Mutating a minibinder against a bacterial carboxymuconolactone decarboxylase-like protein

The starting design was a helical minibinder of 64 residues, set against a bacterial protein containing a carboxymuconolactone decarboxylase-like domain. All structures and outcomes described here were computed, and none was measured.

Target: MSYDIDEEKMAAGAAIVEKLGLLSKANPSLGDDLRAHTLQALFGTIWTRDGLELQQRSLITLTTLIALNREHELVLHFRGARNLGIDRATIEEVILHVAHYAGWPVAITASGVLDTVWKEMDEEMTQ

Starting design: SKTELFRNPEKVTAEELAELYKERPYLAYAVLYFLGIGDISEIAKKTKNMSPEEFAEFVRRLRR

Here is the predicted structure of the unmutated complex.
């Protein structure tokens, strides 16, 4: 590991990841440096800044992932948005808005992923 | 020391992780994540309300 560790940012990043409920297995090919930057720089530094609320950061993240057709990351961040208290109707408004700027195919894909994620999370709540 | 927690996480004992968990649980979860034991959210859920001794045993079982 060739980067500096900031334990406070690592801990803050881990707390954000837990709050979002990100449920992905460690990628064996993902290097330690990238994992550390993800925790301390992305989640521990960017997501903890005062300039935007967590829900606003979540919607920005969703918009970017929809436009780039990032289905796997959408699964994670649709779950994160729900865990932050963002309702489905708000996310559907985001998808509709993005359809007019990034194209209909990515919006249709996102709508399908949203439906799958919401059904899965609903099932988790009843079991 | 603390830099070693993330440079050489395999050298951190279950007892050291339990002491960390006692005072800094999210840091302990991050170390376990670097060990490949699981996602931080899953570890936090599974270890909710564990004593440090229970956490140490949880770590030992998973590192076998």
């Amino acid at each position: 590991m060739s980067y500096d560790i900031d334990e406070e940012k690592m801990a803050a990043g881990a707390a954000i990841v837990e709050k979002l409920g990100l449920l992905s297995k460690a990628n064996p090919s993902l290097g330690d440096d990238l994992r550390a930057h993800t925790l301390q720089a992305l989640f521990g530094t960017i997501w903890t800044r005062d300039g935007l609320e967590l829900q606003q950061r979540s919607l920005i993240t969703l918009t970017t992932l929809i436009a780039l057709n990032r289905e796997h990351e959408l699964v994670l961040h649709f779950r994160g948005a729900r865990n932050l208290g963002i309702d489905r109707a708000t996310i559907e408004e985001v998808i509709l808005h993005v359809a007019h700027y990034a194209g209909w195919p990515v919006a249709i894909t996102a709508s399908g992923v949203l439906d799958t994620v919401w059904k899965e999370m609903d099932e988790e709540m009843t079991q | 020391s603390k830099t070693e927690l993330f440079r050489n996480p395999e050298k951190v004992t279950a007892e050291e992780l339990a002491e960390l968990y006692k005072e800094r649980p999210y840091l302990a979860y991050a170390v376990l994540y670097f060990l490949g034991i699981g996602d931080i959210s899953e570890i936090a859920k599974k270890t909710k309300n564990m004593s440090p001794e229970e956490f140490a045993e949880f770590v030992r079982r998973l590192r076998r």

Binder Y26, L27, I40 and A44 lay along the target's helical stretch from E7 to E18. Binder F6 and F34 met at target M10, while binder Y33 and F34 covered a second helical patch around target R35. Binder D39 and S41 hydrogen-bonded to the target backbone between these regions, and binder R24 formed a salt bridge with target E8. All mutations were made in the binder.

1. The first design combined K2N, Y26W and D39W. K2 had touched target E7, Y26 had covered target A11, A14 and A15 while hydrogen-bonding to E18, and D39 had rested on target L23 and S24. When modeled, the mutations appeared to impair binding, so the starting sequence remained the working design. N2 added hydrogen bonds to target E7, but W26 lost the one to target E18, and W39 moved its backbone bond from target S24 to L23. The bulky tryptophans may have unsettled the fit.

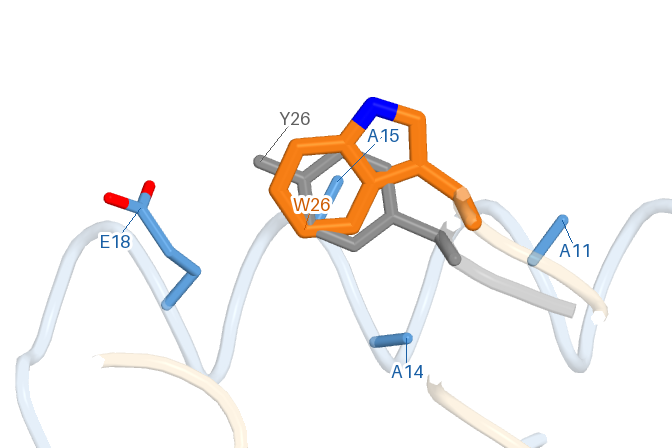
Y26W beside target A11, A14, A15 and E18, with the old side chain gray, the new one orange and target residues blue. Dashes in these pictures mark polar contacts in a single prediction; the discussion ignores those that don't recur across predictions.

2. Y26K and D39I replaced the ring beside target E18 and the aspartate bonded to the backbone of target S24. Together they appeared to have essentially no effect on predicted binding and were not kept. K26 formed a salt bridge with target E18 but left A14, while I39 lay against target L23 and K25 without a hydrogen bond. Gains and losses probably offset each other.

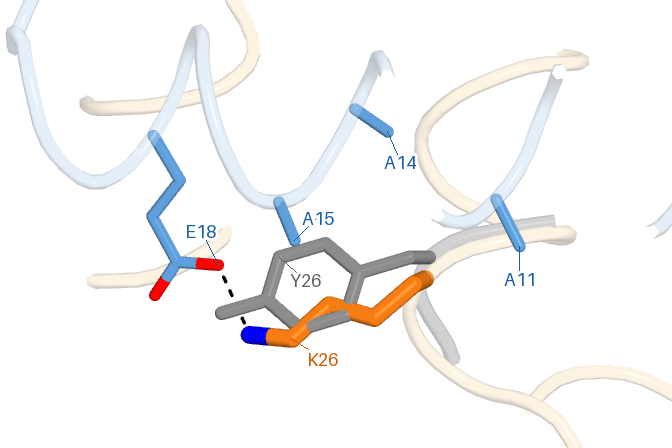
Y26K with target A11, A14, A15 and E18.

3. F6M, Y26R and I40L came next. F6 had touched target I5 and M10, Y26 the target's alanine patch and E18, and I40 target A14, V17 and L39. This binder was predicted to underperform the working design by a wide margin and was dropped. It could not be placed reliably on the target, so no contacts were available to explain the loss.

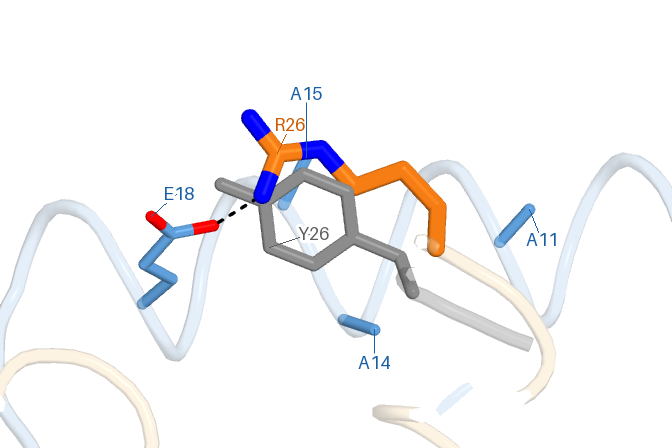
Y26R with target A11, A14, A15 and E18.

4. K2Y and T3S changed residues that had, respectively, rested on and grazed target E7, while Y26H changed the ring beside target E18. The set appeared beneficial to predicted binding and became the working design. H26 kept the contacts with the target alanines and the hydrogen bond to E18. Y2 made a backbone hydrogen bond to target E7, and S3 touched target I5. Binder S1 and R24 also engaged target E7, and binder L27 reached target M10. A compact polar ring and closer engagement of target E7 may both have helped, though their effects were not separated.

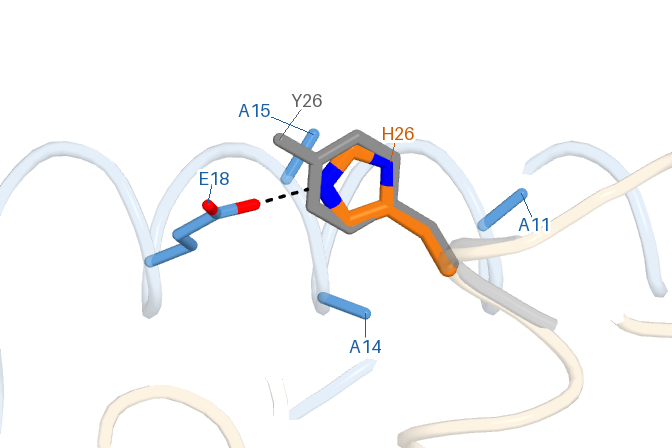
Y26H with target A11, A14, A15 and E18.

5. S3T restored threonine beside target I5, and I37L and S51T altered loop residues with no lasting target contact. Binding was computed for this variant, and the result was a gain over the working design, so all three were carried forward. T3 kept target I5 and added a backbone hydrogen bond to E7. Binder F34 reached target L39, and binder D39 gained a hydrogen bond to target S24, although binder S41 lost its bond to target V17. Both directions of the serine and threonine exchange had now accompanied gains, leaving no clear preference between them.

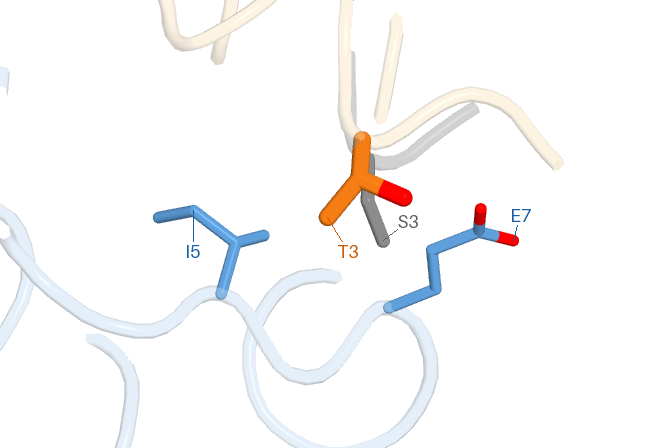
S3T with target I5 and E7.

6. L32A and L35A shortened two leucines in the binder's third helix, neither in steady contact with the target. In the model, the pair appeared to enhance binding, and it entered the working design. The alanines also stayed off the interface, but binder T3 now rested against target E7 and binder F6 against target M1. The benefit was presumably indirect, perhaps a small change in how the binder's helices settled together.

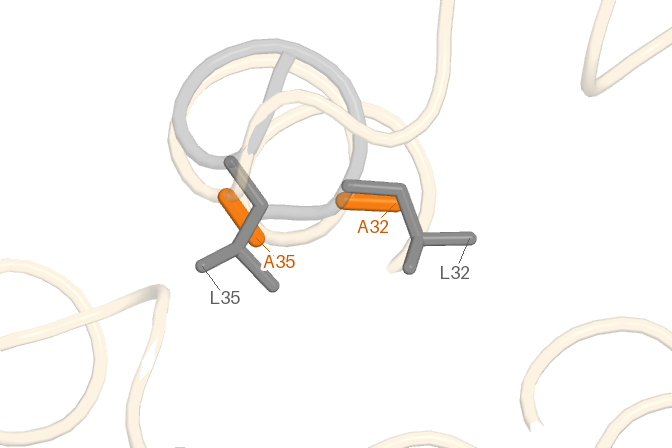
L32A and L35A, with no target residue near enough to be drawn.

7. R24S, Y29R and A44G were tried together. R24 had formed salt bridges with target E7 and E8, while Y29 had brushed target E18 and A44 had leaned on it. The mutations appeared to impair predicted binding and were discarded. R29 gained a salt bridge with target E18, but S24 only grazed target A11 and G44 scarcely reached target E18. The new charge pair probably failed to replace those lost, and glycine may have loosened its helix.

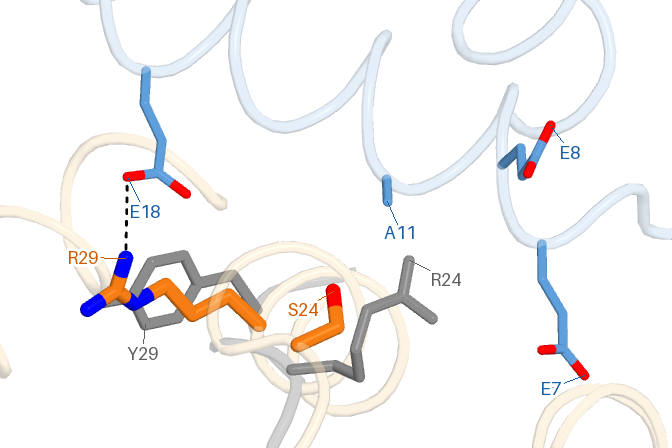
R24S and Y29R with target E7, E8, A11 and E18.

8. The next design carried S1P, T3I and A44L. S1 had hydrogen-bonded to target E7, T3 had touched target I5 and E7, and A44 had met target E18. This binder fell far below the working design in predicted binding and was set aside. P1 lost the hydrogen bond and I3 lost target I5, while L44 still touched target E18. Binder R24 also lost its salt bridge with target E7, suggesting that the polar network around that glutamate had been disturbed.

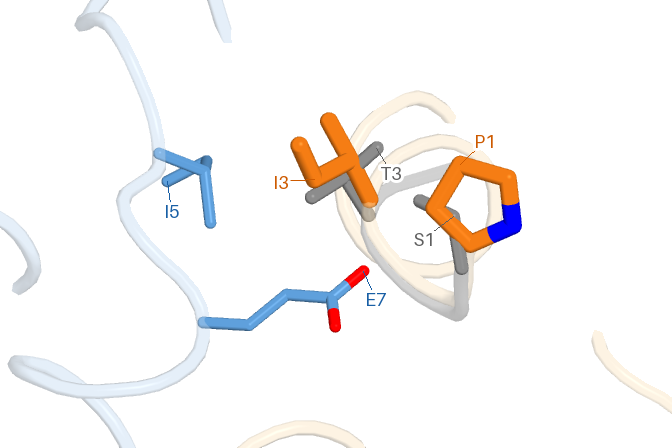
T3I and S1P with target I5 and E7.

9. F6K, H26F and Y33H changed three aromatic residues. F6 had covered target M1, I5 and M10, H26 had bonded to target E18, and Y33 had lain on target R35 and L39. The combination appeared strongly detrimental to modeled binding and was not adopted. No dependable bound arrangement emerged. Plausible causes included placing a charge against a nonpolar patch and offering target E18 a ring unable to donate a hydrogen bond.

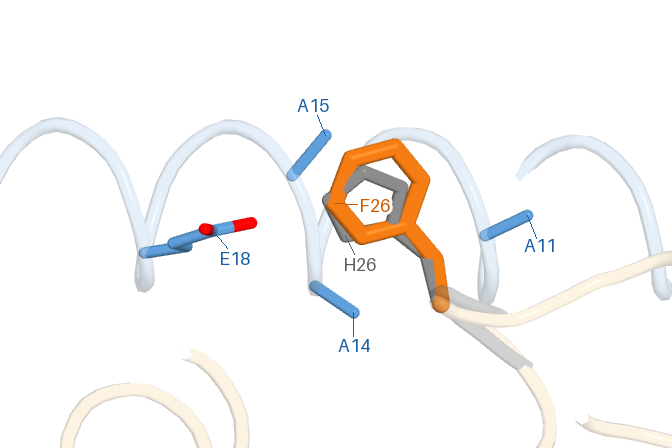
H26F, laid onto the earlier design's pose, with target A11, A14, A15 and E18.

10. R7K, R24T and F34N followed. R7 had shared a backbone hydrogen bond with target M1, R24 had paired with target E7 and E8, and F34 had spanned target M1, M10, D32, R35, A36 and L39. When binding was computed, the result was a large loss relative to the working design, which stayed unchanged. K7 still touched target M1, but T24 made no salt bridges and N34 made only a backbone hydrogen bond to target R35. Losing both charge pairing and broad aromatic packing was the likely cause.

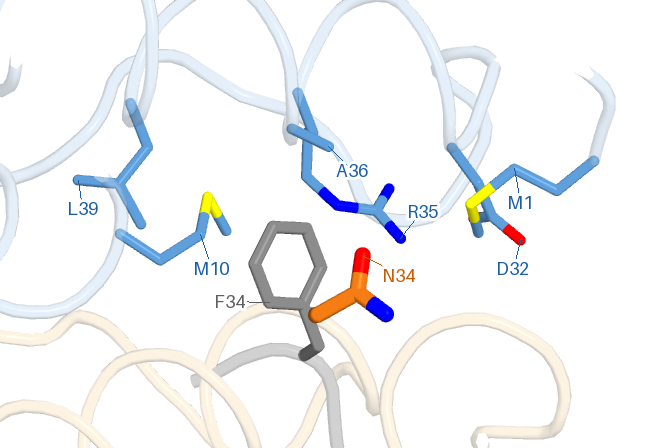
F34N with target M1, M10, D32, R35, A36 and L39.

11. H26A, L27A and I40A trimmed three side chains. H26 had covered the target alanines and bonded to E18, L27 had touched target E7, M10 and A11, and I40 had met target A14, V17 and L39. Modeled together, they appeared to impair binding severely and were rejected. The binder's position became uncertain, probably because methyl groups left too little surface to pack along the target helix.

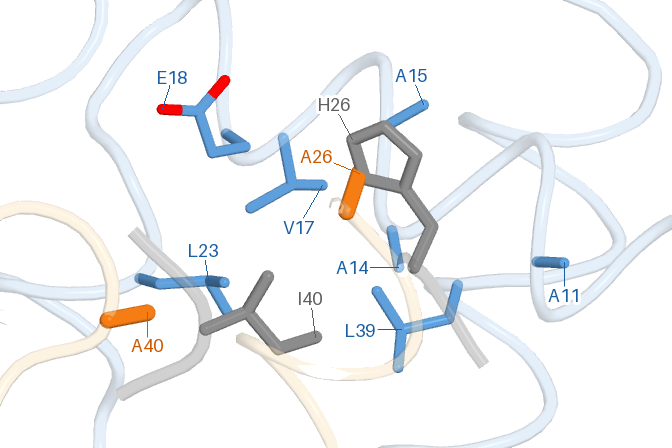
H26A and I40A with target A11, A14, A15, V17, E18, L23 and L39.

12. F6Y, A30M and S41H each enlarged a side chain. F6 and A30 had both touched target M10, while S41 had rested on target G21 and bonded to the backbone of L22. The mutations appeared to weaken predicted binding greatly and were not retained. The model found no convincing placement. Crowding was a possible reason, but no single site could be blamed.

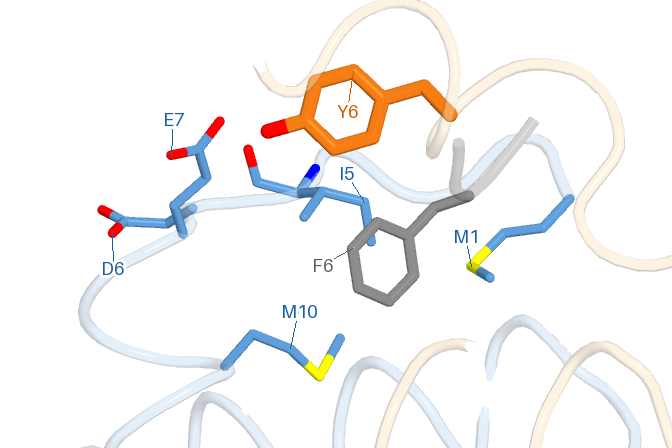
F6Y, laid onto the earlier design's pose, with target M1, I5, D6, E7 and M10.

13. L27M replaced the leucine against target E7, M10 and A11, and D39N replaced the aspartate that touched target L23 and hydrogen-bonded to S24. The binder with this pair was predicted to underperform the working design badly and was dropped. Although both changes looked conservative, no reliable complex resulted. Methionine's flexibility or asparagine's weaker ability to accept hydrogen bonds may have mattered.

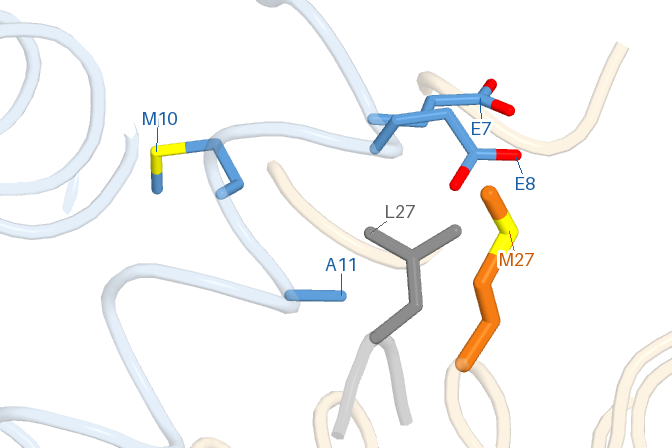
L27M with target E7, E8, M10 and A11.

14. F6R changed the ring on target M1, I5 and M10, and I40V shortened the side chain on target A14, V17 and L39. The pair appeared highly detrimental to predicted binding and was discarded. The binder had no well-defined position on the target. Arginine probably suited the nonpolar patch poorly, and valine may have left a gap.

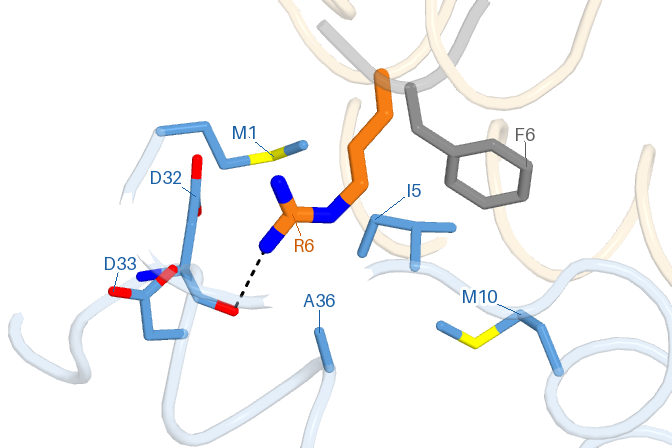
F6R with target M1, I5, M10, D32, D33 and A36.

15. F6Y was paired this time with E42Q. F6 had sat on target M1, I5 and M10, and E42 against target L23. The computed result for binding was a large loss relative to the working design, and neither mutation was kept. Q42 retained target L23, and Y6 retained target I5 and M10. However, binder Y6 and F34 both lost target M1, and binder T3 and R24 lost contacts with target E7. The added hydroxyl seemed the likelier cause, although E42Q could not be excluded.

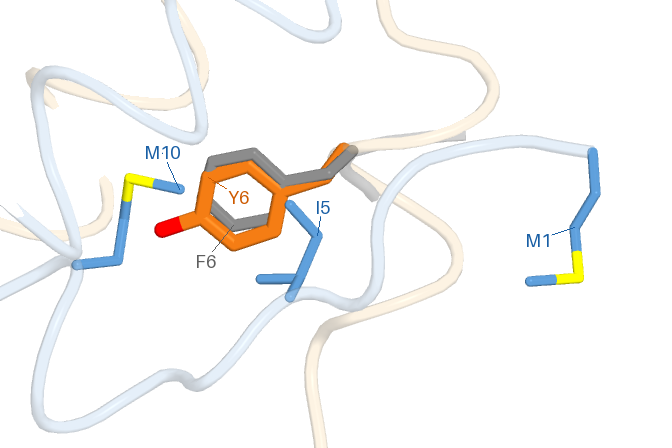
F6Y with target M1, I5 and M10.

16. Y29T changed a residue that only brushed target E18, while F34Y added a hydroxyl to the ring lying among target M1, M10 and the helix around R35. When modeled, these mutations appeared to impair binding sharply, and they were set aside. T29 grazed target A14. Y34 hydrogen-bonded to the backbone of target D32 and A36 but lost M1 and L39, and binder S1 and T3 let go of target E7. Accommodating the hydroxyl may have shifted the binder, costing more than the new bonds supplied.

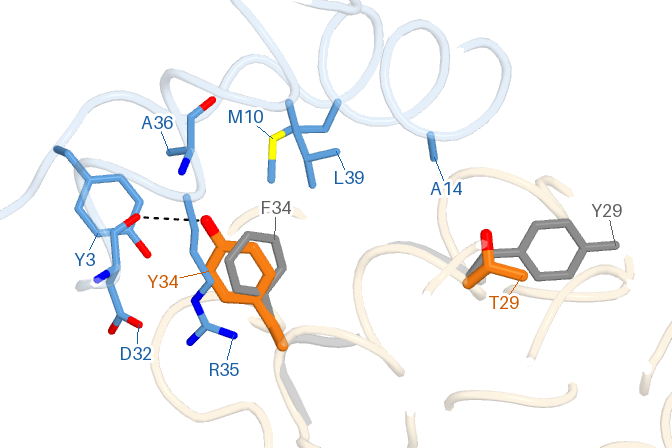
F34Y and Y29T with target Y3, M10, A14, D32, R35, A36 and L39.

17. Y2K, H26Y and L37I restored three starting residues. Y2 had made a backbone hydrogen bond to target E7, H26 had bonded to target E18, and L37 had made no persistent target contact. The reversions appeared to impair predicted binding and were not adopted. K2 and Y26 kept those hydrogen bonds, but binder F6 lost target M1, and binder L27 and A30 lost target M10. The larger ring at position 26 may have eased the binder away from these methionines, though its effect was not isolated.

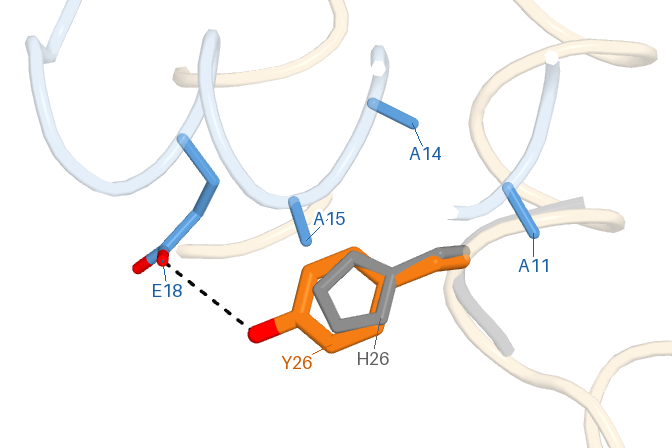
H26Y with target A11, A14, A15 and E18.

Design 6 was the best overall. It differed from the start by K2Y, Y26H, L32A, L35A, I37L and S51T, and was predicted to bind far better, with a confidently modeled interface.

Final design: SYTELFRNPEKVTAEELAELYKERPHLAYAVAYFAGLGDISEIAKKTKNMTPEEFAEFVRRLRR

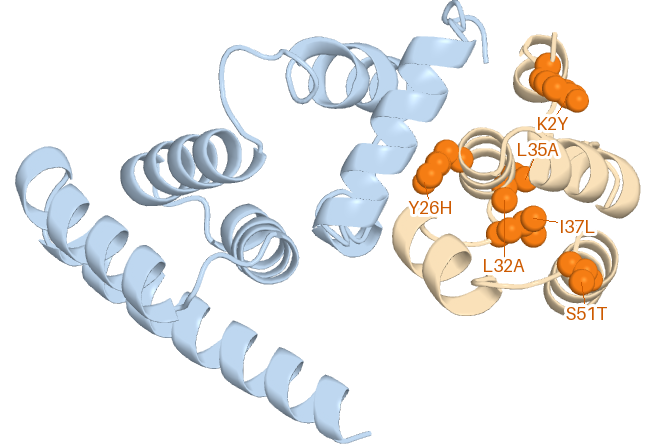
The whole final complex, with the target pale blue, the binder pale orange and side chains that differ from the start as orange spheres.

Against this target, the predictions favored closely fitted nonpolar side chains: phenylalanines at binder positions 6 and 34 around target M1 and M10, leucine at 27 and alanine at 30 beside target M10, and isoleucine at 40 against target A14, V17 and L39. Around these they favored a compact hydrogen-bonding ring at binder position 26 for target E18, arginine at 24 for target E7 and E8, and small polar residues at 1 and 3 near target E7. Binder D39 and S41 supplied hydrogen bonds to target S24 and L22, and alanines were favored off the interface at binder positions 32 and 35.

The predictions disfavored designs that put charges or hydroxyls at binder position 6, made position 34 more polar, removed binder R24, or shortened the side chains lying along the target helix. Because mutations always came in groups, each single-position preference remained an inference.